# Side-chain swaps in an antibody against a transcriptional repressor

The target is a transcriptional repressor from Eubacteriales, possibly a single domain of it.

Target sequence (residues written without a prefix): MKAQYQTRQRSELLDFLKEHTGVHFTAAEIQKRLKDTGTSIGTATIYRQLEKLIDEGSVLKYVNGPGTSACFEYLPPEKQEVPEEEFHCKCARCGRLLHIECKELVEIGNHLLEHHHFLMDPRRTVFYGLCDDCQKKTNM

Starting antibody Fv (heavy chain H:, light chain L:, each numbered sequentially): VH: QVQLVQSGAEVKKPGASVKVSCKASGYTFTSYTMNWVRQAPGQGLEWMGDIQRGDGKTQYDKKFQGRVTMTRDTSISTAYMELSRLRSDDTAVYYCARLETGIPYVQTLDVWGQGTTVTVSS VL: DIQMTQSPSFLSASVGDRVTITCRASQGVSIYLAWYQQKPEKAPKRLIYAALILESGVPSRFSGSGSGTEFTLTISSLQPEDFATYYCQQSRSKPRTFGQGTKLEIK

In silico complex, binder last:
């Protein structure tokens, strides 16, 4: 009973993420979206299921710095076990996360390895700044 | 301690199929993607495809699409590669190889099976 | 698909020699390049990953360099156990293609 119930919850979580391939979600966003479609899963259960999916390689976790919730993304099979080339930019004012593909940032990672002997992990690298909307505001 | 042990040599006729097994030990089988690589006599290494650690989905090189099937039985930590409609140019050594999942994410083949020789007689 | 081209295909050298093997990618692969050593009748063995990083237990006479499309494997002072075939492999995208190999023989 309990194992069968957890398998159904895992399936529904995975199906939701598959329907939104390429979109990054926090666990709270996933919970809200599933509740909106009629599936209620507790926060602790979502984290446990995401951890299993990460261990299995079908979900990628992005670590976004202290005090910031991690993001999770479904990886379709063709993108599993290939290098991550997306980066996060976080707005320091509103907390918005931007997901960018930028070949120049990949090349900075190459430079770090070649000249500074440091292998960068893009999944754990975040650039802090201001998003476009916050740049246009007068109070910052 | 980490090991991949493959099934024994096979001799097949053209048109037949072969299924090579690769039994893993010393690590959590479902945490690593398994790759298959072949090497014809006197030739280089050729990537055939992989089976994902997560949902067990497969990706094949276009050259083998439609003839190769990669499967696994997680209950016995064993991966399989089946190649059908064999031709004489499928004569090769077939390797399973584990994809390392290190941090940082480097995606290299860190552990290899001993190889399985498949001979397709003309 | 990304093609990997090694040169030379065959190399004859003496113990103590400095040996350089090159690998060229048809598209940029960043640092996602590995080098393998294969001796007769044996499975390949990883020497270098991320283009530059030596595998644990690999002698320091081996080194890798390059990024993007041009890569080299260097053996600074060749030893008897280094006579083997060497392969590069890109891991940036699937299929994870190999170079055709470089056979290093005793002169």
């Amino acid at each position: 009973m309990k194992a069968q119930y957890q398998t159904r919850q895992r399936s529904e979580l995975l199906d939701f993420l598959k329907e939104h391939t390429g979109v990054h979600f926090t666990a709270a966003e996933i919970q809200k979206r599933l509740k909106d479609t009629g599936t209620s899963i507790g926060t602790a259960t979502i984290y446990r299921q995401l951890e299993k999916l990460i261990d299995e390689g079908s979900v990628l976790k992005y670590v976004n710095g202290p005090g910031t919730s991690a993001c999770f993304e479904y990886l379709p099979p063709e993108k599993q076990e290939v290098p991550e080339e997306e980066f996060h930019c976080k707005c320091a004012r509103c907390g918005r996360l931007l997901h960018i593909e930028c070949k120049e940032l990949v090349e900075i990672g190459n430079h770090l390895l070649e000249h500074h002997h440091f292998l960068m992990d893009p999944r754990r690298t975040v650039f802090y700044g201001l998003c476009d909307d916050c740049q246009k505001k007068t109070n910052m | 301690q980490v090991q991949l042990v493959q099934s024994g040599a096979e001799v097949k006729k053209p048109g037949a199929s072969v299924k090579v097994s690769c039994k893993a030990s010393g690590y959590t089988f479902t945490s690593y993607t398994m790759n298959w690589v072949r090497q014809a006599p006197g030739q280089g290494l050729e990537w055939m495809g992989d089976i994902q650690r997560g949902d067990g989905k497969t990706q094949y090189d276009k050259k083998f699409q439609g003839r190769v099937t990669m499967t696994r039985d997680t209950s016995i930590s064993t991966a399989y590669m089946e190649l059908s409609r064999l031709r004489s140019d499928d004569t090769a050594v077939y390797y399973c190889a584990r994809l390392e999942t290190g941090i940082p994410y480097v995606q290299t083949l860190d552990v290899w099976g001993q190889g399985t020789t498949v001979t397709v007689s003309s | 698909d990304i093609q990997m081209t090694q040169s030379p295909s065959f190399l004859s050298a003496s113990v103590g020699d400095r040996v350089t093997i090159t690998c060229r990618a048809s598209q940029g692969v960043s640092i996602y390049l590995a080098w393998y050593q294969q001796k007769p009748e044996k499975a390949p063995k990883r020497l270098i990953y991320a283009a530059l990083i030596l595998e644990s237990g690999v002698p320091s006479r081996f080194s890798g360099s390059g990024s993007g499309t041009e890569f080299t494997l260097t053996i600074s002072s060749l030893q008897p156990e280094d006579f083997a075939t060497y392969y590069c492999q890109q891991s940036r995208s699937k299929p994870r293609t190999f170079g055709q190999g470089t056979k290093l023989e005793i002169k």

All structures here are computer models, and every effect on binding is predicted from them, not measured.

## The CDR3 loops and CDR-L1

What does H:G102S, in CDR-H3, do to the starting design?

Predicted binding is unchanged. Neither glycine nor serine keeps a contact with the target, so the added hydroxyl has no evident partner. The starting design remains the baseline, the best design so far.

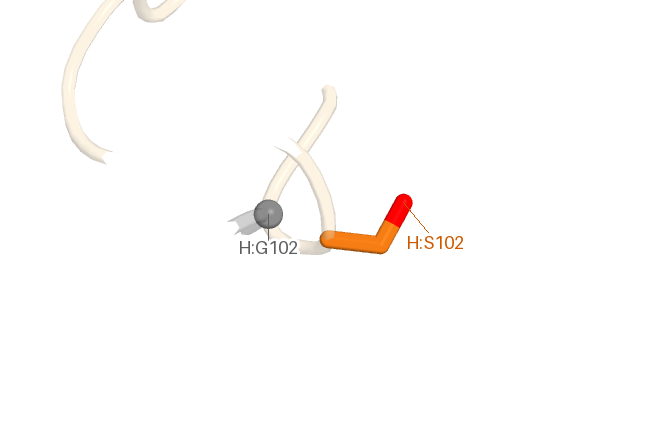
H:G102S, with the old side chain gray and the new orange; target residues, blue in the close-ups, are too distant to appear here. Here and below, any dashes link polar atoms that lie close in one sampled model; the text follows the consensus of the predictions, so the two can differ.

How does the CDR-L3 swap L:K94R fare?

The modelled interface improves, and L:K94R joins the baseline. Lysine rested against V82, whereas arginine hydrogen-bonds to the backbone of Q80. Both are positive, so arginine's reach and additional donors are the likelier explanation. Elsewhere, H:R53 gains contact with E81 as H:T33 loses it.

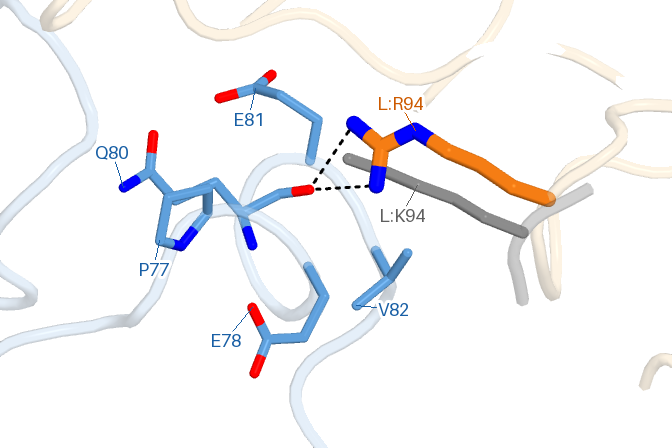
L:K94R beside target residues P77, E78, Q80, E81 and V82.

What follows from L:S30N in CDR-L1?

The variant performs about as well as the baseline in silico. Serine's hydrogen bond to N110 gives way to one from asparagine to E85, plus contact with V106, while H:T33 meets E81 again. The exchange appears even, and serine stays.

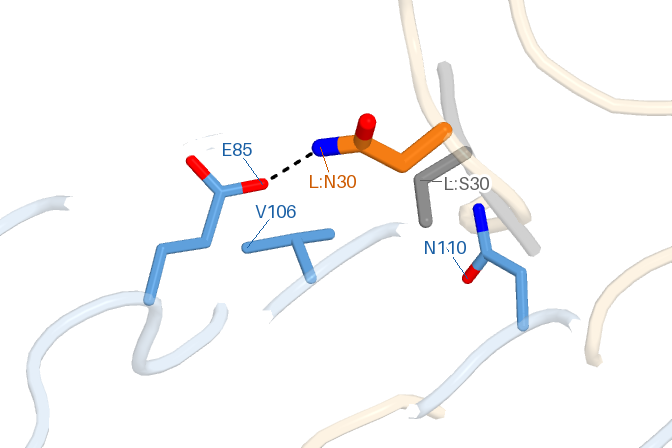
L:S30N with target residues E85, V106 and N110.

What happens when L:Y32F removes a hydroxyl from the same loop?

Predicted binding is reduced, so tyrosine stays. Either ring lies against P83, but L:I31 loses N110 and L113, and H:G54 loses its backbone hydrogen bond to E56, although H:T33 gains one to E81. The hydroxyl may help position the antibody, but no direct contact shows how.

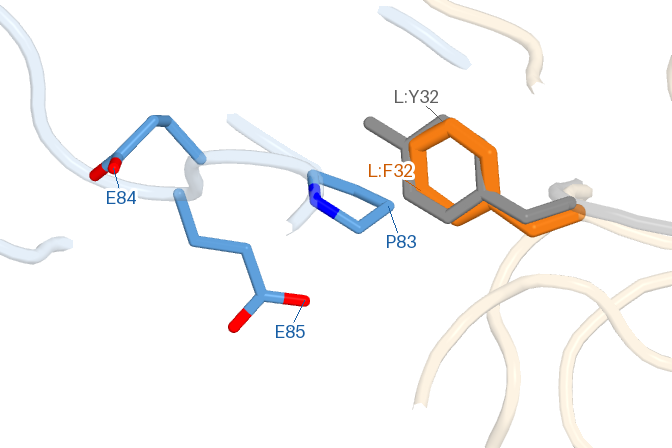
L:Y32F near target residues P83, E84 and E85.

## Around E81 and P83

How does the interface respond to H:Q107Y in CDR-H3?

This variant is expected to be a stronger binder and becomes the baseline. Glutamine touched only E81, while tyrosine spans E81, V82 and P83. A broad ring plausibly suits the nonpolar valine and proline, outweighing the loss of H:R53's packing against E81.

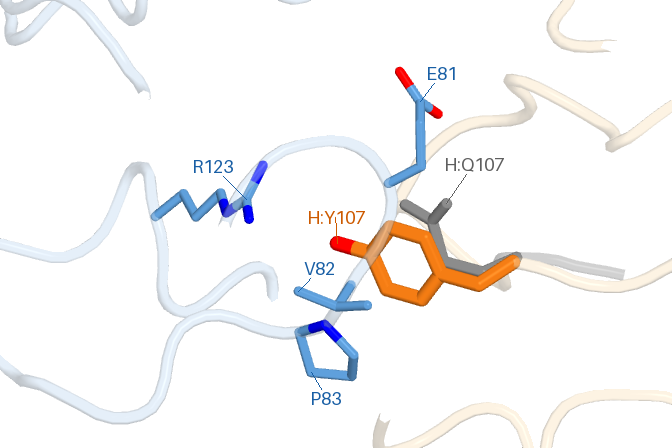
H:Q107Y with target residues E81, V82, P83 and R123.

Does shortening a CDR-H3 acid, with H:E100D, matter?

Predicted binding stays level, and glutamate is retained. Neither acid has a lasting target contact. H:R53 loses its hydrogen bond to the D55 backbone, at no apparent cost.

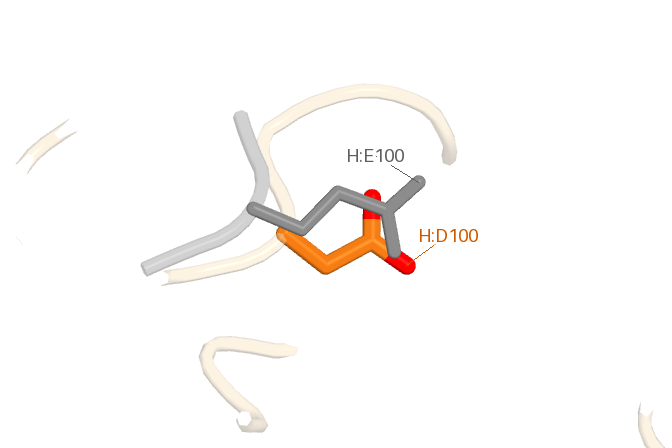
H:E100D, with no target residue near enough to draw.

What does a ring in CDR-H1, from H:T33F, bring?

The modelled interface deteriorates, and the swap is dropped. Threonine only grazes E81, whereas phenylalanine lies against it. A bulky nonpolar group may be a poor neighbor for this carboxylate, shielding it from water without offering a hydrogen bond.

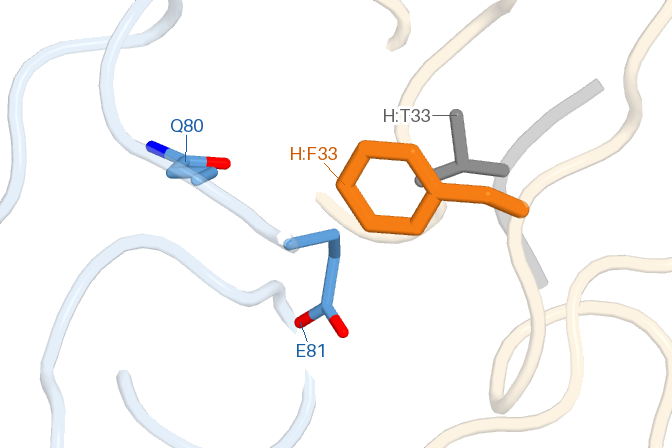
H:T33F beside target residues Q80 and E81.

## The light-chain patch and heavy-chain loops

What comes of changing CDR-L1 and CDR-L2 together, with L:Y32I/L:L52D?

The pair is far less likely to bind, by the model, and is discarded. In the baseline, L:Y32 covers P83 and L:L52 meets L113 and E114; the variant cannot be placed reliably. Losing the ring could hurt, as could putting an acid beside a leucine and a glutamate, but this step cannot separate the two.

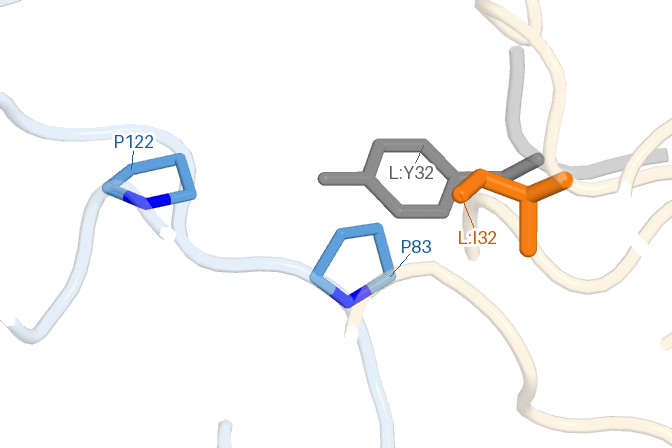
L:Y32I with target residues P83 and P122.

How does H:R53T/H:L99I, in CDR-H2 and CDR-H3, compare with the baseline?

Predicted binding is greatly reduced, and neither swap is kept. Baseline H:R53 hydrogen-bonds to the D55 backbone, touches E56 and forms a salt bridge with E81, which H:L99 also contacts. The variant has no dependable pose. Threonine lacks arginine's reach and charge, a plausible cause, though isoleucine's different branching may contribute.

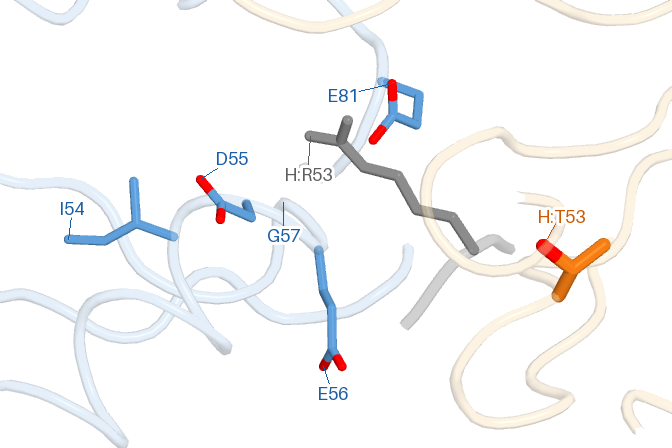
H:R53T overlaid on the baseline pose, with target residues I54, D55, E56, G57 and E81.

What is the effect of H:P104V in CDR-H3?

The modelled interface neither improves nor deteriorates. Valine sits against L119 and D121 just as proline does, suggesting that either small nonpolar residue serves. Proline stays.

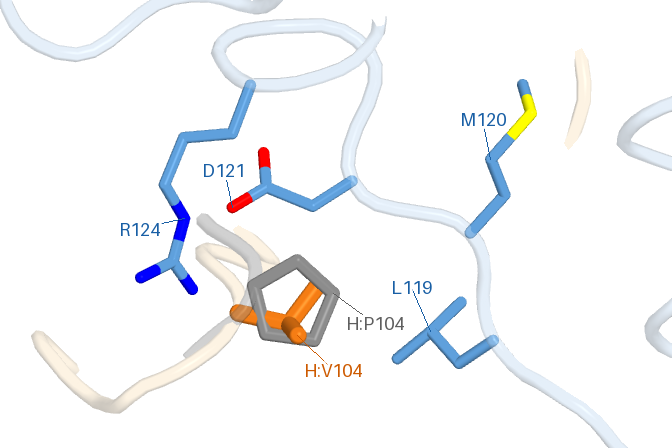
H:P104V near target residues L119, M120, D121 and R124.

How does H:T33R/H:R53K, which adds positive charge overall, perform?

It underperforms badly in silico and is set aside. In the baseline, H:T33 skims E81 while H:R53 engages D55, E56 and E81; no trustworthy arrangement emerges for the variant. Arginine may crowd H:33, or lysine may fail to reproduce the bonds at H:53. Positive charge alone appears insufficient, even against an acidic surface.

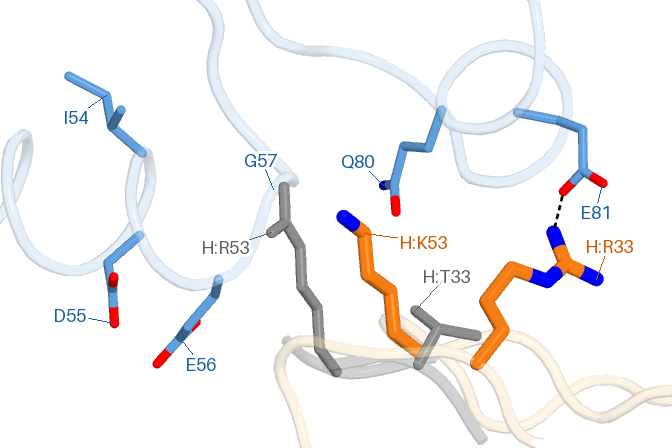
H:T33R/H:R53K with target residues D55, E56, Q80 and E81 among those drawn.

## CDR-H2 and P77

What does H:Q52R do in CDR-H2?

It is expected to give a weaker binder, so the baseline stands. Glutamine touches P77 and Q80 and hydrogen-bonds to the P77 backbone; arginine leaves P77 and bonds to Q80. H:K57 also loses P77, and L:R94 loses its bond to the E78 backbone. E81 gains a hydrogen bond from H:T33 and a salt bridge with L:R94, but now lies near the like-charged H:D50. That repulsion and the lost contacts probably outweigh the gains.

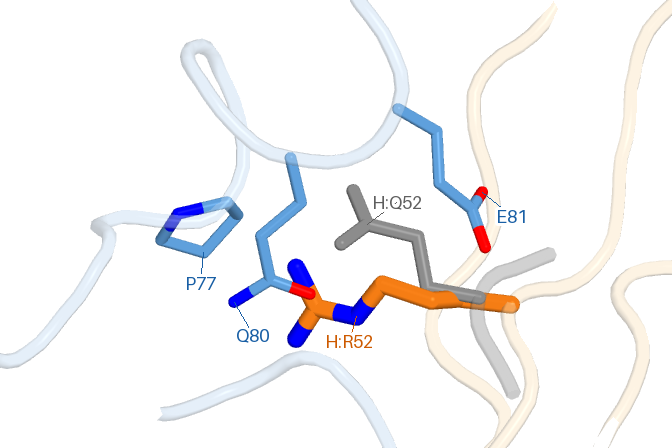
H:Q52R beside target residues P77, Q80 and E81.

And what of leucine there, with a CDR-H3 swap, in H:Q52L/H:T101S?

Predicted binding is improved, and both swaps enter the baseline. Leucine gives up the backbone hydrogen bond but stays against P77 and Q80, while H:101 only brushes E81 before and after. A nonpolar side chain may suit the proline ring, but neither swap was tested alone, so the gain belongs to the pair.

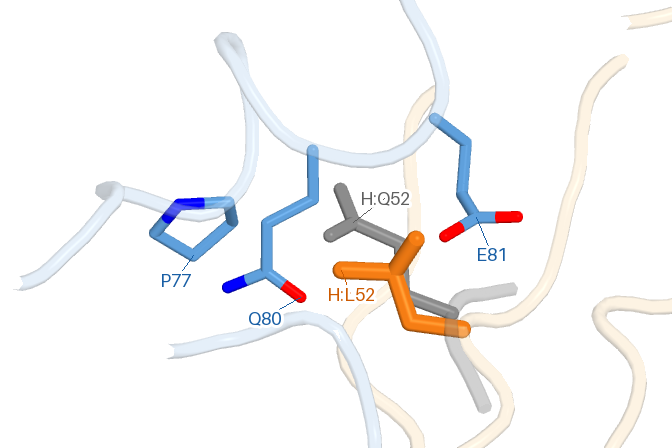
H:Q52L beside target residues P77, Q80 and E81.

## CDR-H1 and CDR-H3

Does the CDR-H1 swap H:Y32H shift the prediction?

By the model, binding is about as likely as before. Neither ring makes a persistent target contact, which fits that result. Tyrosine is retained.

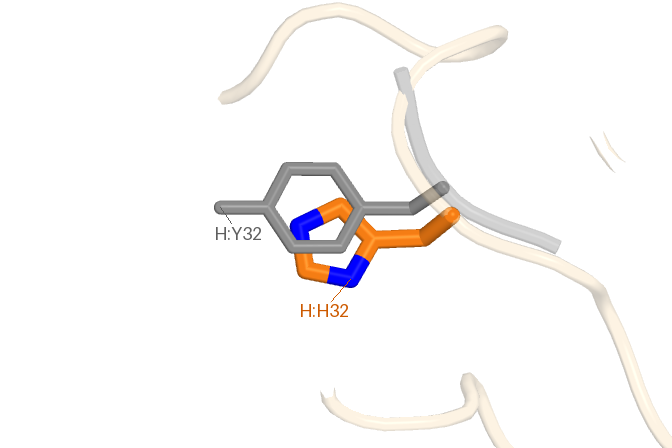
H:Y32H, with no target residue within drawing range.

How does H:E100D behave on the present baseline?

Again, predicted binding is unchanged. Both acids still lack a steady partner on the target, and the swap is not adopted.

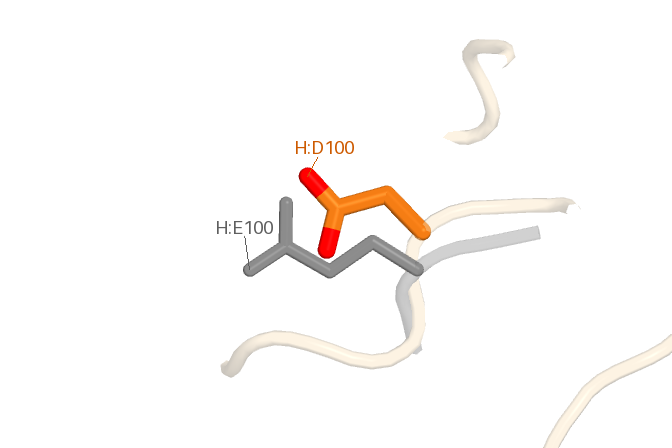
H:E100D on this baseline, with no target residue close enough to show.

What results from H:Y105P/L:I53V, in CDR-H3 and CDR-L2?

The pair roughly matches the baseline in silico and is not carried forward. Tyrosine's contact with P122 gives way to a glancing one between proline and D121, while valine preserves isoleucine's contact with L113. The H:Y105 ring thus seems dispensable, at least in this combination.

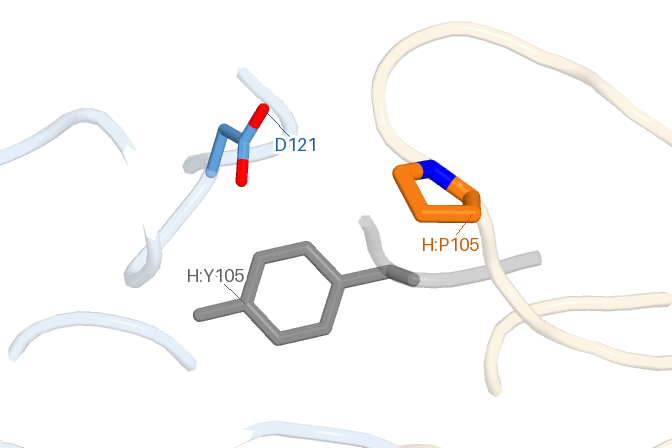
H:Y105P near target residue D121, with the old binder overlaid on the new pose.

What happens with H:L99K/H:Y105A, both in CDR-H3?

The modelled interface deteriorates, and the baseline holds. Lysine keeps leucine's contact with E81 and adds a salt bridge, while alanine meets P83 where tyrosine met P122. H:I103 gains L119 and H:P104 gains E81 and R123, but H:Y107 loses E81, V82 and P83. The loop appears to rearrange at a cost the salt bridge cannot repay, and either swap could be responsible.

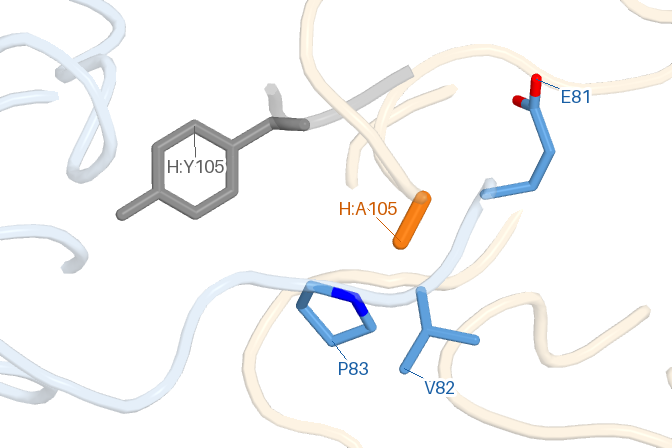
H:Y105A with target residues E81, V82 and P83, the old binder overlaid on the new pose.

## The whole interface

The best design carries H:Q52L/H:T101S/H:Q107Y/L:K94R. It far outperforms the start in silico, with moderate confidence in its modelled interface.

Its sequence: VH: QVQLVQSGAEVKKPGASVKVSCKASGYTFTSYTMNWVRQAPGQGLEWMGDILRGDGKTQYDKKFQGRVTMTRDTSISTAYMELSRLRSDDTAVYYCARLESGIPYVYTLDVWGQGTTVTVSS VL: DIQMTQSPSFLSASVGDRVTITCRASQGVSIYLAWYQQKPEKAPKRLIYAALILESGVPSRFSGSGSGTEFTLTISSLQPEDFATYYCQQSRSRPRTFGQGTKLEIK

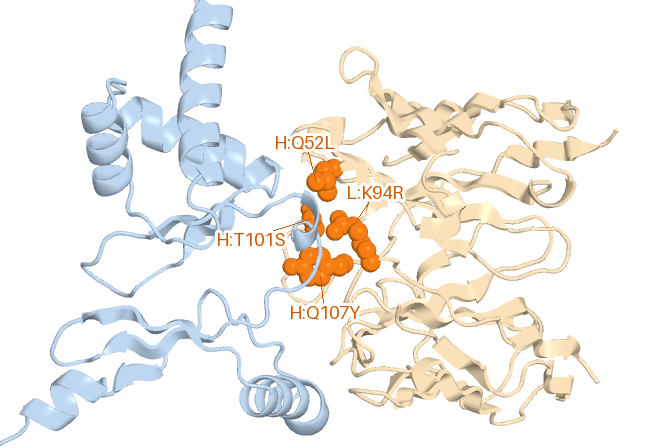
The whole complex, with the target pale blue, the binder pale orange and side chains that differ from the start as orange spheres.

The predictions favor a binder that surrounds the target's P77–P83 stretch. That means tyrosine at H:107 across E81, V82 and P83, tyrosine at L:32 on P83, and arginines at L:94 and L:96 bonding to the backbone. Leucine at H:52, against P77, is favored together with serine at H:101.

On the flanks, H:R53 and L:R92 form salt bridges with E81 and E85 respectively, while nonpolar L:I31, L:L52 and L:I53 cover L113. No single swap isolates their contributions.

The predictions disfavor bulk at H:33, arginine at H:52 and phenylalanine at L:32, along with swaps that displace H:Y107. The largest losses come from pairs that replace H:R53 or that change L:Y32 and L:L52 together. Swaps at H:32, H:100 and H:102, which lack steady target contacts, bring no predicted gain.